A tryptophan sits on a strand of this bacterial 4Fe-4S ferredoxin-type domain-containing protein, in a site it shares with several valines, a methionine and a scattering of acidic residues. That protein is our target, and a 77-residue helical minibinder is its designed partner.

Target sequence: MPQDLSEHKIPVVDMGDCTRCESCIEVCLSVFSLNPETGWVEVADMEAYPVSKVEEAMVLCPGKCISWEER

Starting binder: SMEIVRKLRRMIDKPRPNMNHVYNRSKNYLKKEGISKKDIKEIEQSFVDAFDKAGKDKDKQRKELYKILDKFERIIN

This is the structural model for those sequences.
Amino acid sequence: MPQDLSEHKIPVVDMGDCTRCESCIEVCLSVFSLNPETGWVEVADMEAYPVSKVEEAMVLCPGKCISWEER
Amino acid sequence: SMEIVRKLRRMIDKPRPNMNHVYNRSKNYLKKEGISKKDIKEIEQSFVDAFDKAGKDKDKQRKELYKILDKFERIIN
């Protein structure tokens, strides 16, 4: 599947639903990381996000805590 | 300066605000402006405390986010 980039939407993580499984980080390392001081998953500041990889992370997320919002 | 505060307020005023989105936008702005690591960490902790207090209750989340926005505004002015 060709990878596409989006400049119009940002992935966001609802930390209230996050199970801390770290699947999103493993699948989409360029976008998601763990802040060890807060314990939160953080989203990198990027001009465009890789839609296919982010959506793969959404599918794998056990709490379904990742979604798109407009930039 | 005033534009970022108005943007964050619009995000908070949505029917279902997303605290993570507000967090990311506010933190990215502070980094770009060269705000001290100490002040950025204080904002980070404020968001963590807000999540702990509000949980999934969107009305409580909005109430906490307004408090954070006030703090954010003071830091950048």
């Amino acid at each position: 599947m060709p990878q596409d980039l989006s400049e119009h939407k940002i992935p966001v993580v609802d930390m209230g639903d996050c199970t801390r499984c770290e699947s999103c980080i493993e699948v989409c390392l360029s976008v998601f990381s763990l802040n060890p001081e807060t314990g939160w998953v953080e989203v990198a500041d990027m001009e465009a996000y890789p839609v296919s990889k982010v959506e793969e992370a959404m599918v794998l997320c056990p709490g379904k805590c990742i979604s798109w919002e407009e930039r | 300066s005033m534009e970022i505060v108005r943007k964050l307020r619009r995000m908070i005023d949505k029917p279902r605000p997303n605290m993570n989105h507000v967090y990311n936008r506010s933190k990215n702005y502070l980094k770009k402006e060269g705000i001290s690591k100490k002040d950025i960490k204080e904002i980070e902790q404020s968001f963590v405390d807000a999540f702990d207090k509000a949980g999934k209750d969107k009305d409580k989340q909005r109430k906490e986010l307004y408090k954070i926005l006030d703090k954010f505004e003071r830091i950048i002015n």

Every structure and binding verdict here is predicted from a modelled interface, not measured.

The tryptophan is the target's W40, and at the start it touches the binder's Y23 in helix 2 and F47, V48 and F51 in helix 3. Each step makes substitutions in the binder, starting from the best design so far and being judged against it.

Q: Would H21R, E44M, Q45R and F51H together disrupt binding to the target?

A: No, they are predicted to enhance it, and all four are kept. In helix 2, R21 turns a hydrogen bond with the target's E69 into a salt bridge and bonds to the backbone of its E70. In helix 3, M44 removes a negative charge near the target's E37 and E42, while R45 only grazes the surface. H51 stays against W40, trading contact with the target's M15 for a hydrogen bond to its G16 backbone. Elsewhere, Y23 gains hydrogen bonds to the target's N35 and T38, and N20 loses one to its V13. Better charge matching plausibly helps, but no single substitution can be credited.

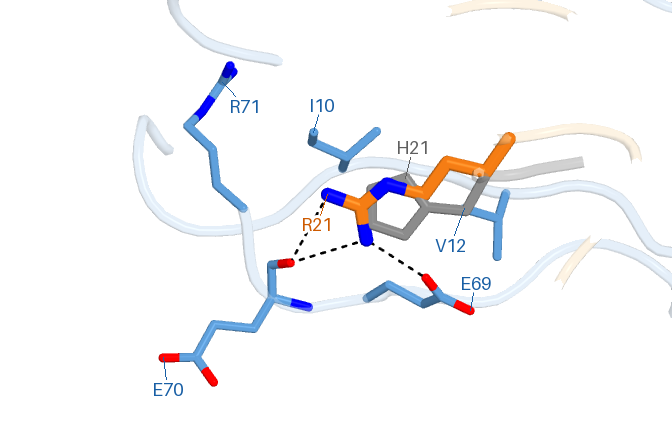
H21R near the target's V12, E69 and E70, with the old side chain gray, the new one orange and target residues blue. Throughout, dashed lines are the polar contacts of just the one model drawn; the text follows the consensus of the predictions, so the two can differ.

Q: Will the target be bound less tightly after R45L?

A: No, more tightly, according to the model, and L45 carries forward. Where arginine only brushes the target's E37 and T38, leucine rests against T38. This helix 3 position probably benefits from a nonpolar side chain that can meet threonine's methyl group.

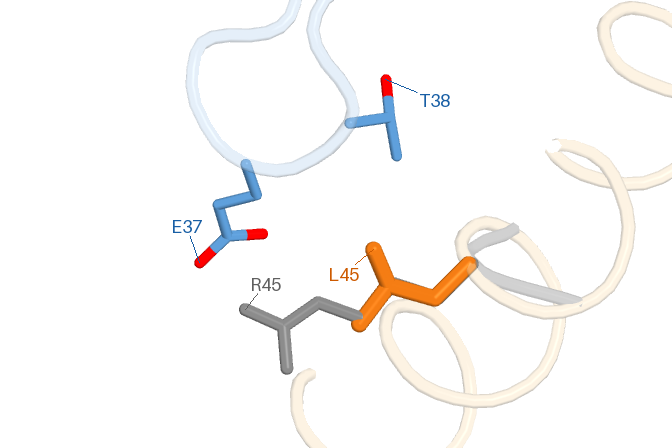
R45L beside the target's E37 and T38.

Q: Relative to the best design so far, is the N18K variant a tighter or a looser binder?

A: Looser, by prediction, so N18 stays. This loop asparagine lightly touches the target's V12, V13 and E69, whereas lysine forms a salt bridge with E69. That looks attractive, and the contacts do not explain the loss.

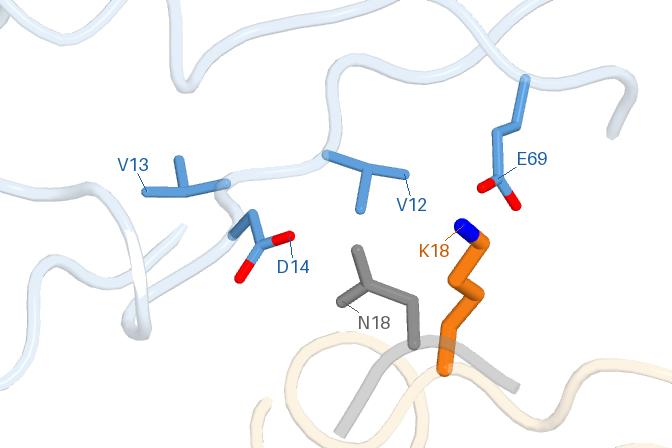
N18K near the target's V12, V13, D14 and E69.

Q: Can you tell me, please, whether binding gets worse or better with N18F, K41L, L45R and H51W?

A: Much worse, the model predicts, and the set is dropped. The variant has no reliable placement, so only the old contacts can guide us. Besides altering the loop at N18, it replaces three helix 3 residues that meet the target's E37, T38, G16 and W40. L45R reverses an earlier gain, but the blame cannot be divided.

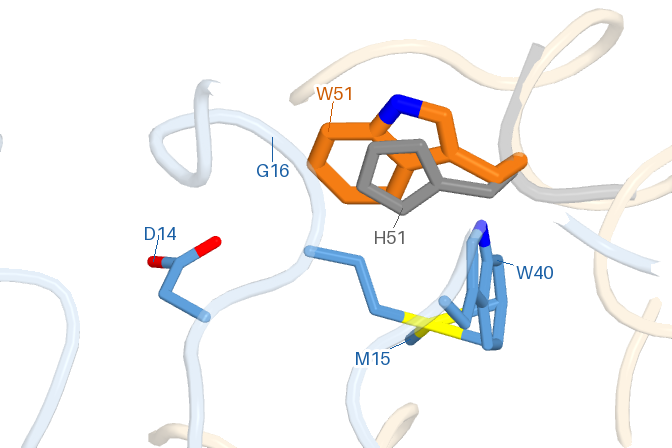
H51W beside the target's M15, G16 and W40.

Q: Would you kindly tell me whether M44Q is a gain or a loss for binding?

A: Seemingly a large loss in predicted binding, so M44 remains. The methionine, in helix 3, only grazes the target's T38, yet with glutamine the model finds no convincing complex. Methionine's nonpolar character may matter, though so faint a contact cannot account for the size of the effect.

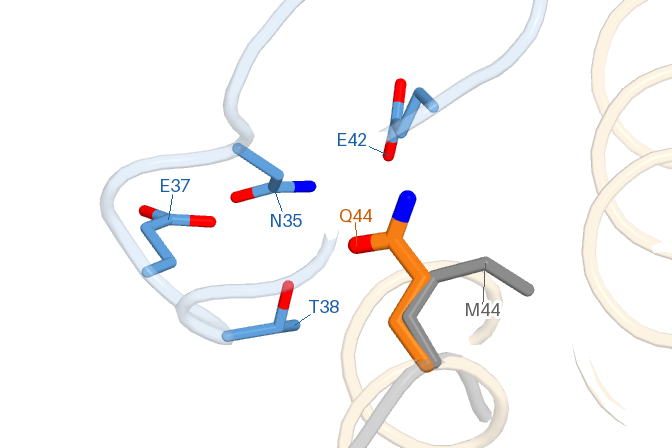
M44Q near the target's N35, E37, T38 and E42.

Q: Would Y23M disrupt binding to the target?

A: Yes, predicted binding is severely disrupted, and Y23 stays. From helix 2, tyrosine lies against the target's T38, W40 and E42 and hydrogen bonds to its N35, T38 and E42. Methionine keeps only the W40 contact. This partly polar patch appears to need both the ring and the hydroxyl.

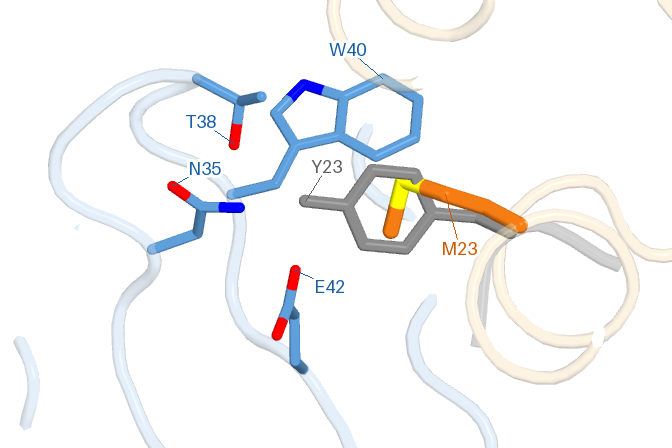
Y23M among the target's N35, T38, W40 and E42.

Q: Will the target be bound less tightly after M44K?

A: Yes, far less tightly in the model, so it is discarded. Methionine's light touch on the target's T38 gives way to a complex too uncertain to read. Lysine might seem a natural partner for the target's nearby E37, but a neighbouring acid does not guarantee a useful salt bridge.

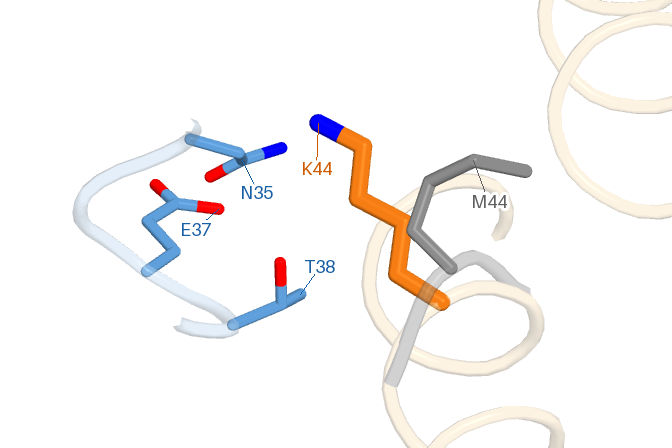
M44K near the target's N35, E37 and T38.

Q: Compared with the best design so far, does N28A make a tighter or a looser binder?

A: Tighter, as computed, and A28 is kept. Both side chains lean from helix 2 against the target's D45, and with alanine the binder's N20 also gains contact with W40. A small residue that favors helices may let this one settle more snugly.

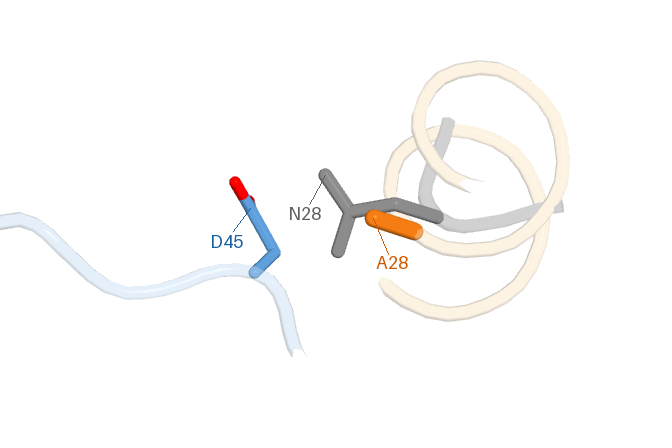
N28A beside the target's D45.

Q: Can you tell me whether binding gets worse or better with K14R, M19F, Y23T and F47H?

A: Far worse, by prediction, so none is kept. The binder's R14, in a loop, bonds to the target's E70 backbone, and F19 in helix 2 moves against W40, which H47 only skims. T23 touches W40 but lacks all of tyrosine's hydrogen bonds, and the binder's N24 loses its hold on the target's V43. Given Y23M, losing tyrosine is the leading suspect, though this step does not isolate it.

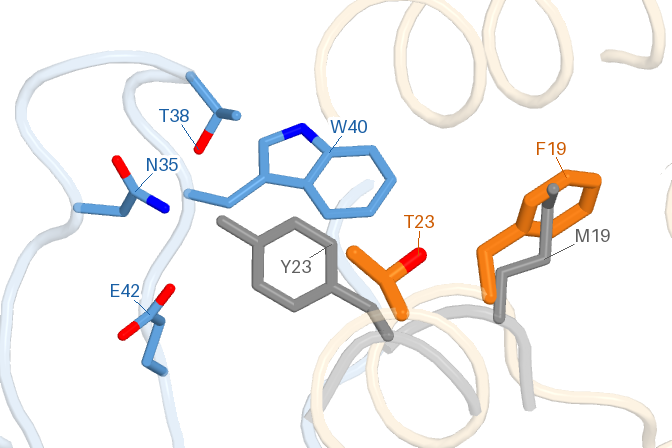
Y23T and M19F near the target's N35, T38, W40 and E42.

Q: In your view, is R21Q a gain or a loss for binding?

A: Seemingly a loss, going by the model, and R21 stays. Glutamine still touches the target's V12 but gives up the salt bridge to its E69 and the bond to its E70 backbone. The binder's K14 pairs with E69 instead, apparently without making up for arginine's reach and charge.

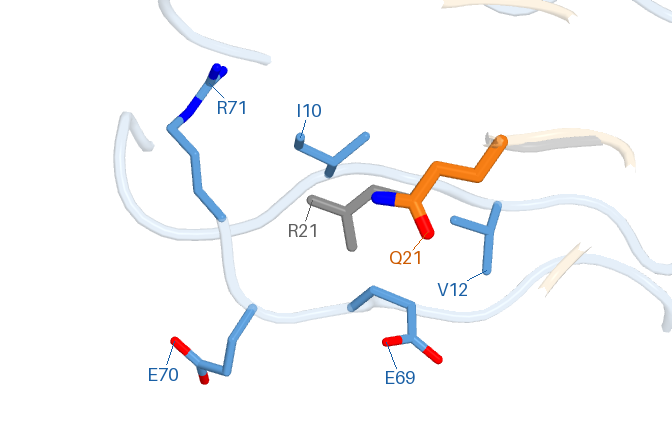
R21Q near the target's V12, E69 and E70.

Q: Would R25A, F47H and D70K together disrupt binding to the target?

A: No, modelled binding improves, and all three carry forward. A25 in helix 2 gives up a faint contact with the target's D45, H47 lies against W40 as phenylalanine does, and position 70 in helix 4 makes no lasting target contact either way. Elsewhere, the binder's K14 gains a salt bridge with the target's E69, and H51 meets the target's M15. The benefit may be indirect, and its source is unresolved.

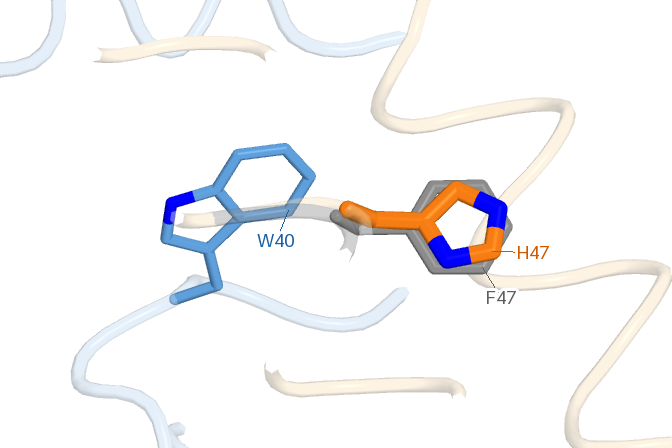
F47H beside the target's W40.

Q: Will the target be bound less tightly after N24Q?

A: Yes, much less tightly, as predicted by the model, so N24 remains. From helix 2, asparagine touches the target's E42 and V43 and hydrogen bonds to the V43 backbone. Glutamine touches V43 without that bond, and contacts shift around the binder's K14, N18 and N20. One extra methylene probably puts the amide out of register.

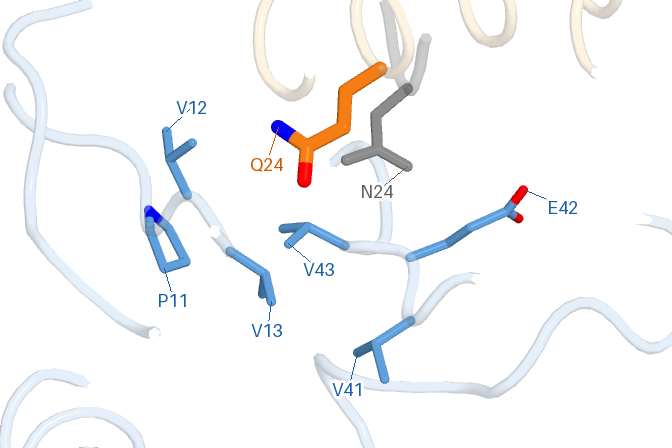
N24Q near the target's V12, V13, V41, E42 and V43.

Q: Relative to the best design so far, is the K31E variant a tighter or a looser binder?

A: Neither; predicted affinity is about the same, and K31 stays. Neither side chain at this helix 2 position holds a target contact, which likely explains why reversing the charge matters so little.

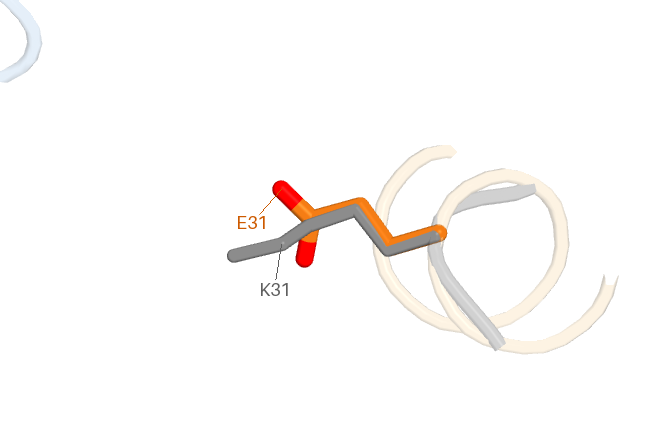
K31E, with no target residue close enough to be drawn.

Q: Can you tell me, please, whether binding gets worse or better with R21M, Y23E, N24D and L45Q?

A: Much worse, the model suggests, and the set is rejected. No trustworthy complex emerges. The substitutions remove the arginine paired with the target's E69, the tyrosine beside its W40, the asparagine bonded to its V43 and the leucine on its T38. They also add acids near its E42, so several penalties probably combine.

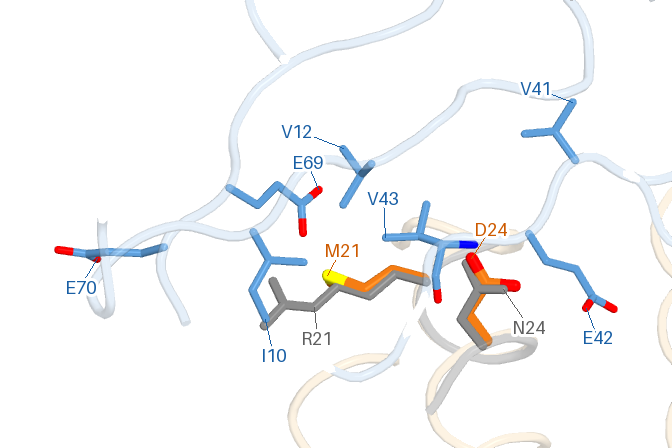
R21M and N24D, laid onto the earlier design's pose, near the target's V12, E42, V43 and E69.

Q: Would you kindly say whether M44R is a gain or a loss for binding?

A: Seemingly a large loss, as computed, so M44 stays. Methionine brushes the target's T38, while the arginine variant cannot be placed with confidence. Glutamine, lysine and arginine all fare badly here, suggesting a preference for a nonpolar side chain that the target contacts alone do not explain.

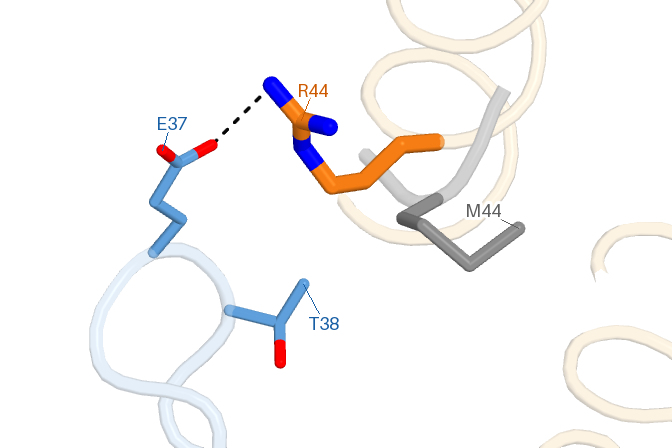
M44R beside the target's E37 and T38.

Q: Would A28D disrupt binding to the target?

A: Yes, binding is predicted to suffer greatly, and A28 remains. Aspartate touches the target's D45 as alanine does, but brings two negative charges together. The binder's K27 also loses its salt bridge to the target's E42, and V48 leaves the target's T38. Repulsion plausibly unsettles the wider interface.

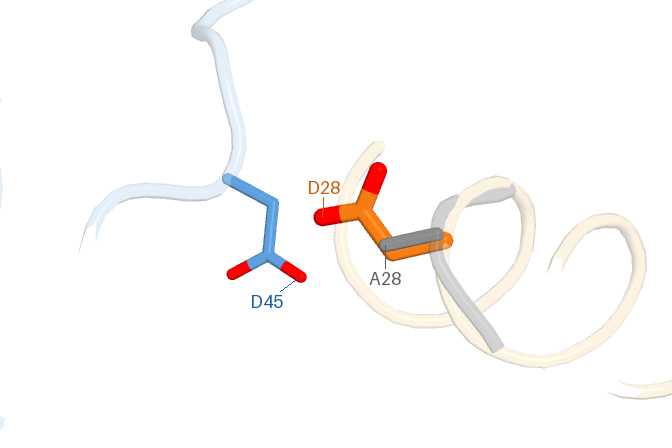
A28D beside the target's D45.

Q: Will the target be bound less tightly after R10K?

A: No, about equally tightly in the model, and R10 is retained. This helix 1 substitution preserves the positive charge, and neither residue keeps contact with the target.

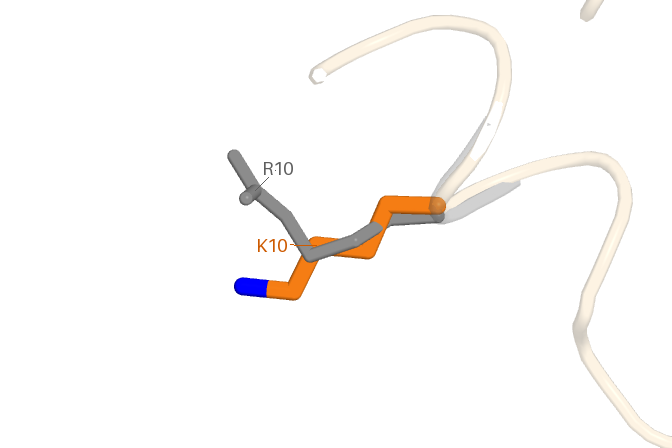
R10K, with no target residue near enough to be drawn.

Q: Against the best design so far, is the E3S variant a tighter or a looser binder?

A: Tighter, by prediction, and S3 is kept. Neither residue, in a loop near the binder's amino terminus, steadily touches the target, so contacts offer no explanation. Shedding a negative charge might suit an acidic partner, but that is conjecture.

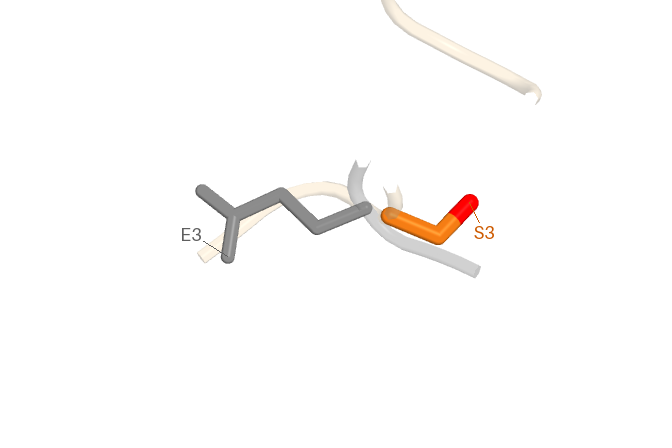
E3S, with no target residue close enough to be drawn.

Q: Can you tell me whether binding gets worse or better with N24L?

A: Far worse, the model predicts, so N24 stays. Leucine preserves contact with the target's E42 and V43 but cannot hydrogen bond to the V43 backbone, and the binder's K14 and N18 lose contacts too. Together with N24Q, this suggests that a precisely placed hydrogen bond matters more here than filling space.

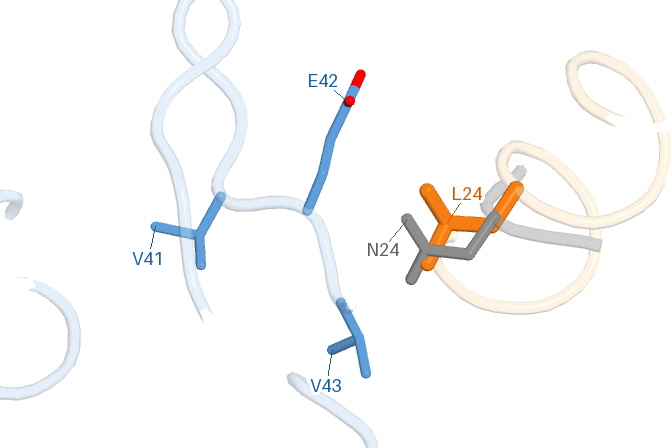
N24L beside the target's V41, E42 and V43.

The best design overall carries E3S, H21R, R25A, N28A, E44M, Q45L, F47H, F51H and D70K. It is predicted to bind far better than the start, with a confidently modelled interface.

Final binder: SMSIVRKLRRMIDKPRPNMNRVYNASKAYLKKEGISKKDIKEIMLSHVDAHDKAGKDKDKQRKELYKILKKFERIIN

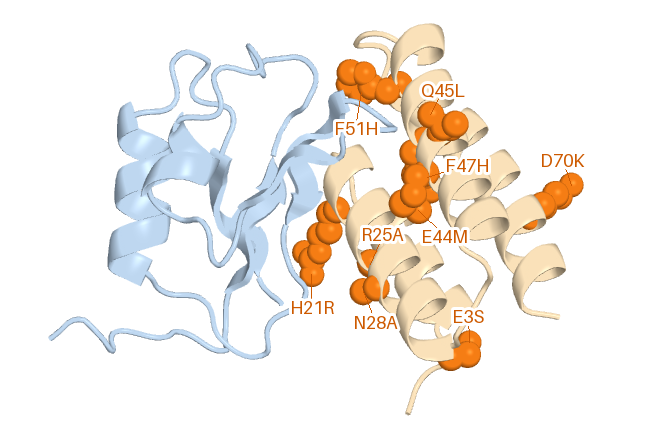
The whole final complex, with the target pale blue, the binder pale orange and side chains that differ from the start as orange spheres.

For this target, the predictions favor a binder with precise polar contacts along helix 2. That means tyrosine at 23 to lie against the target's W40 and bond to its N35, T38 and E42, asparagine at 24 to meet its V43 backbone, and arginine at 21 to engage its E69 and E70. A small, neutral alanine suits position 28 beside the target's D45.

On helix 3, they favor nonpolar methionine at 44 and leucine at 45 near the target's T38. The binder's H47, V48 and H51 gather around W40, while K14, K27 and K41 pair with the target's E69, E42 and E37, though none of these six binder positions is tested alone.

The predictions argue against an acid at binder position 28, glutamine or a positive charge at 44, lysine at 18, and any substitution that gives up the hydrogen bonds made by R21, Y23 or N24.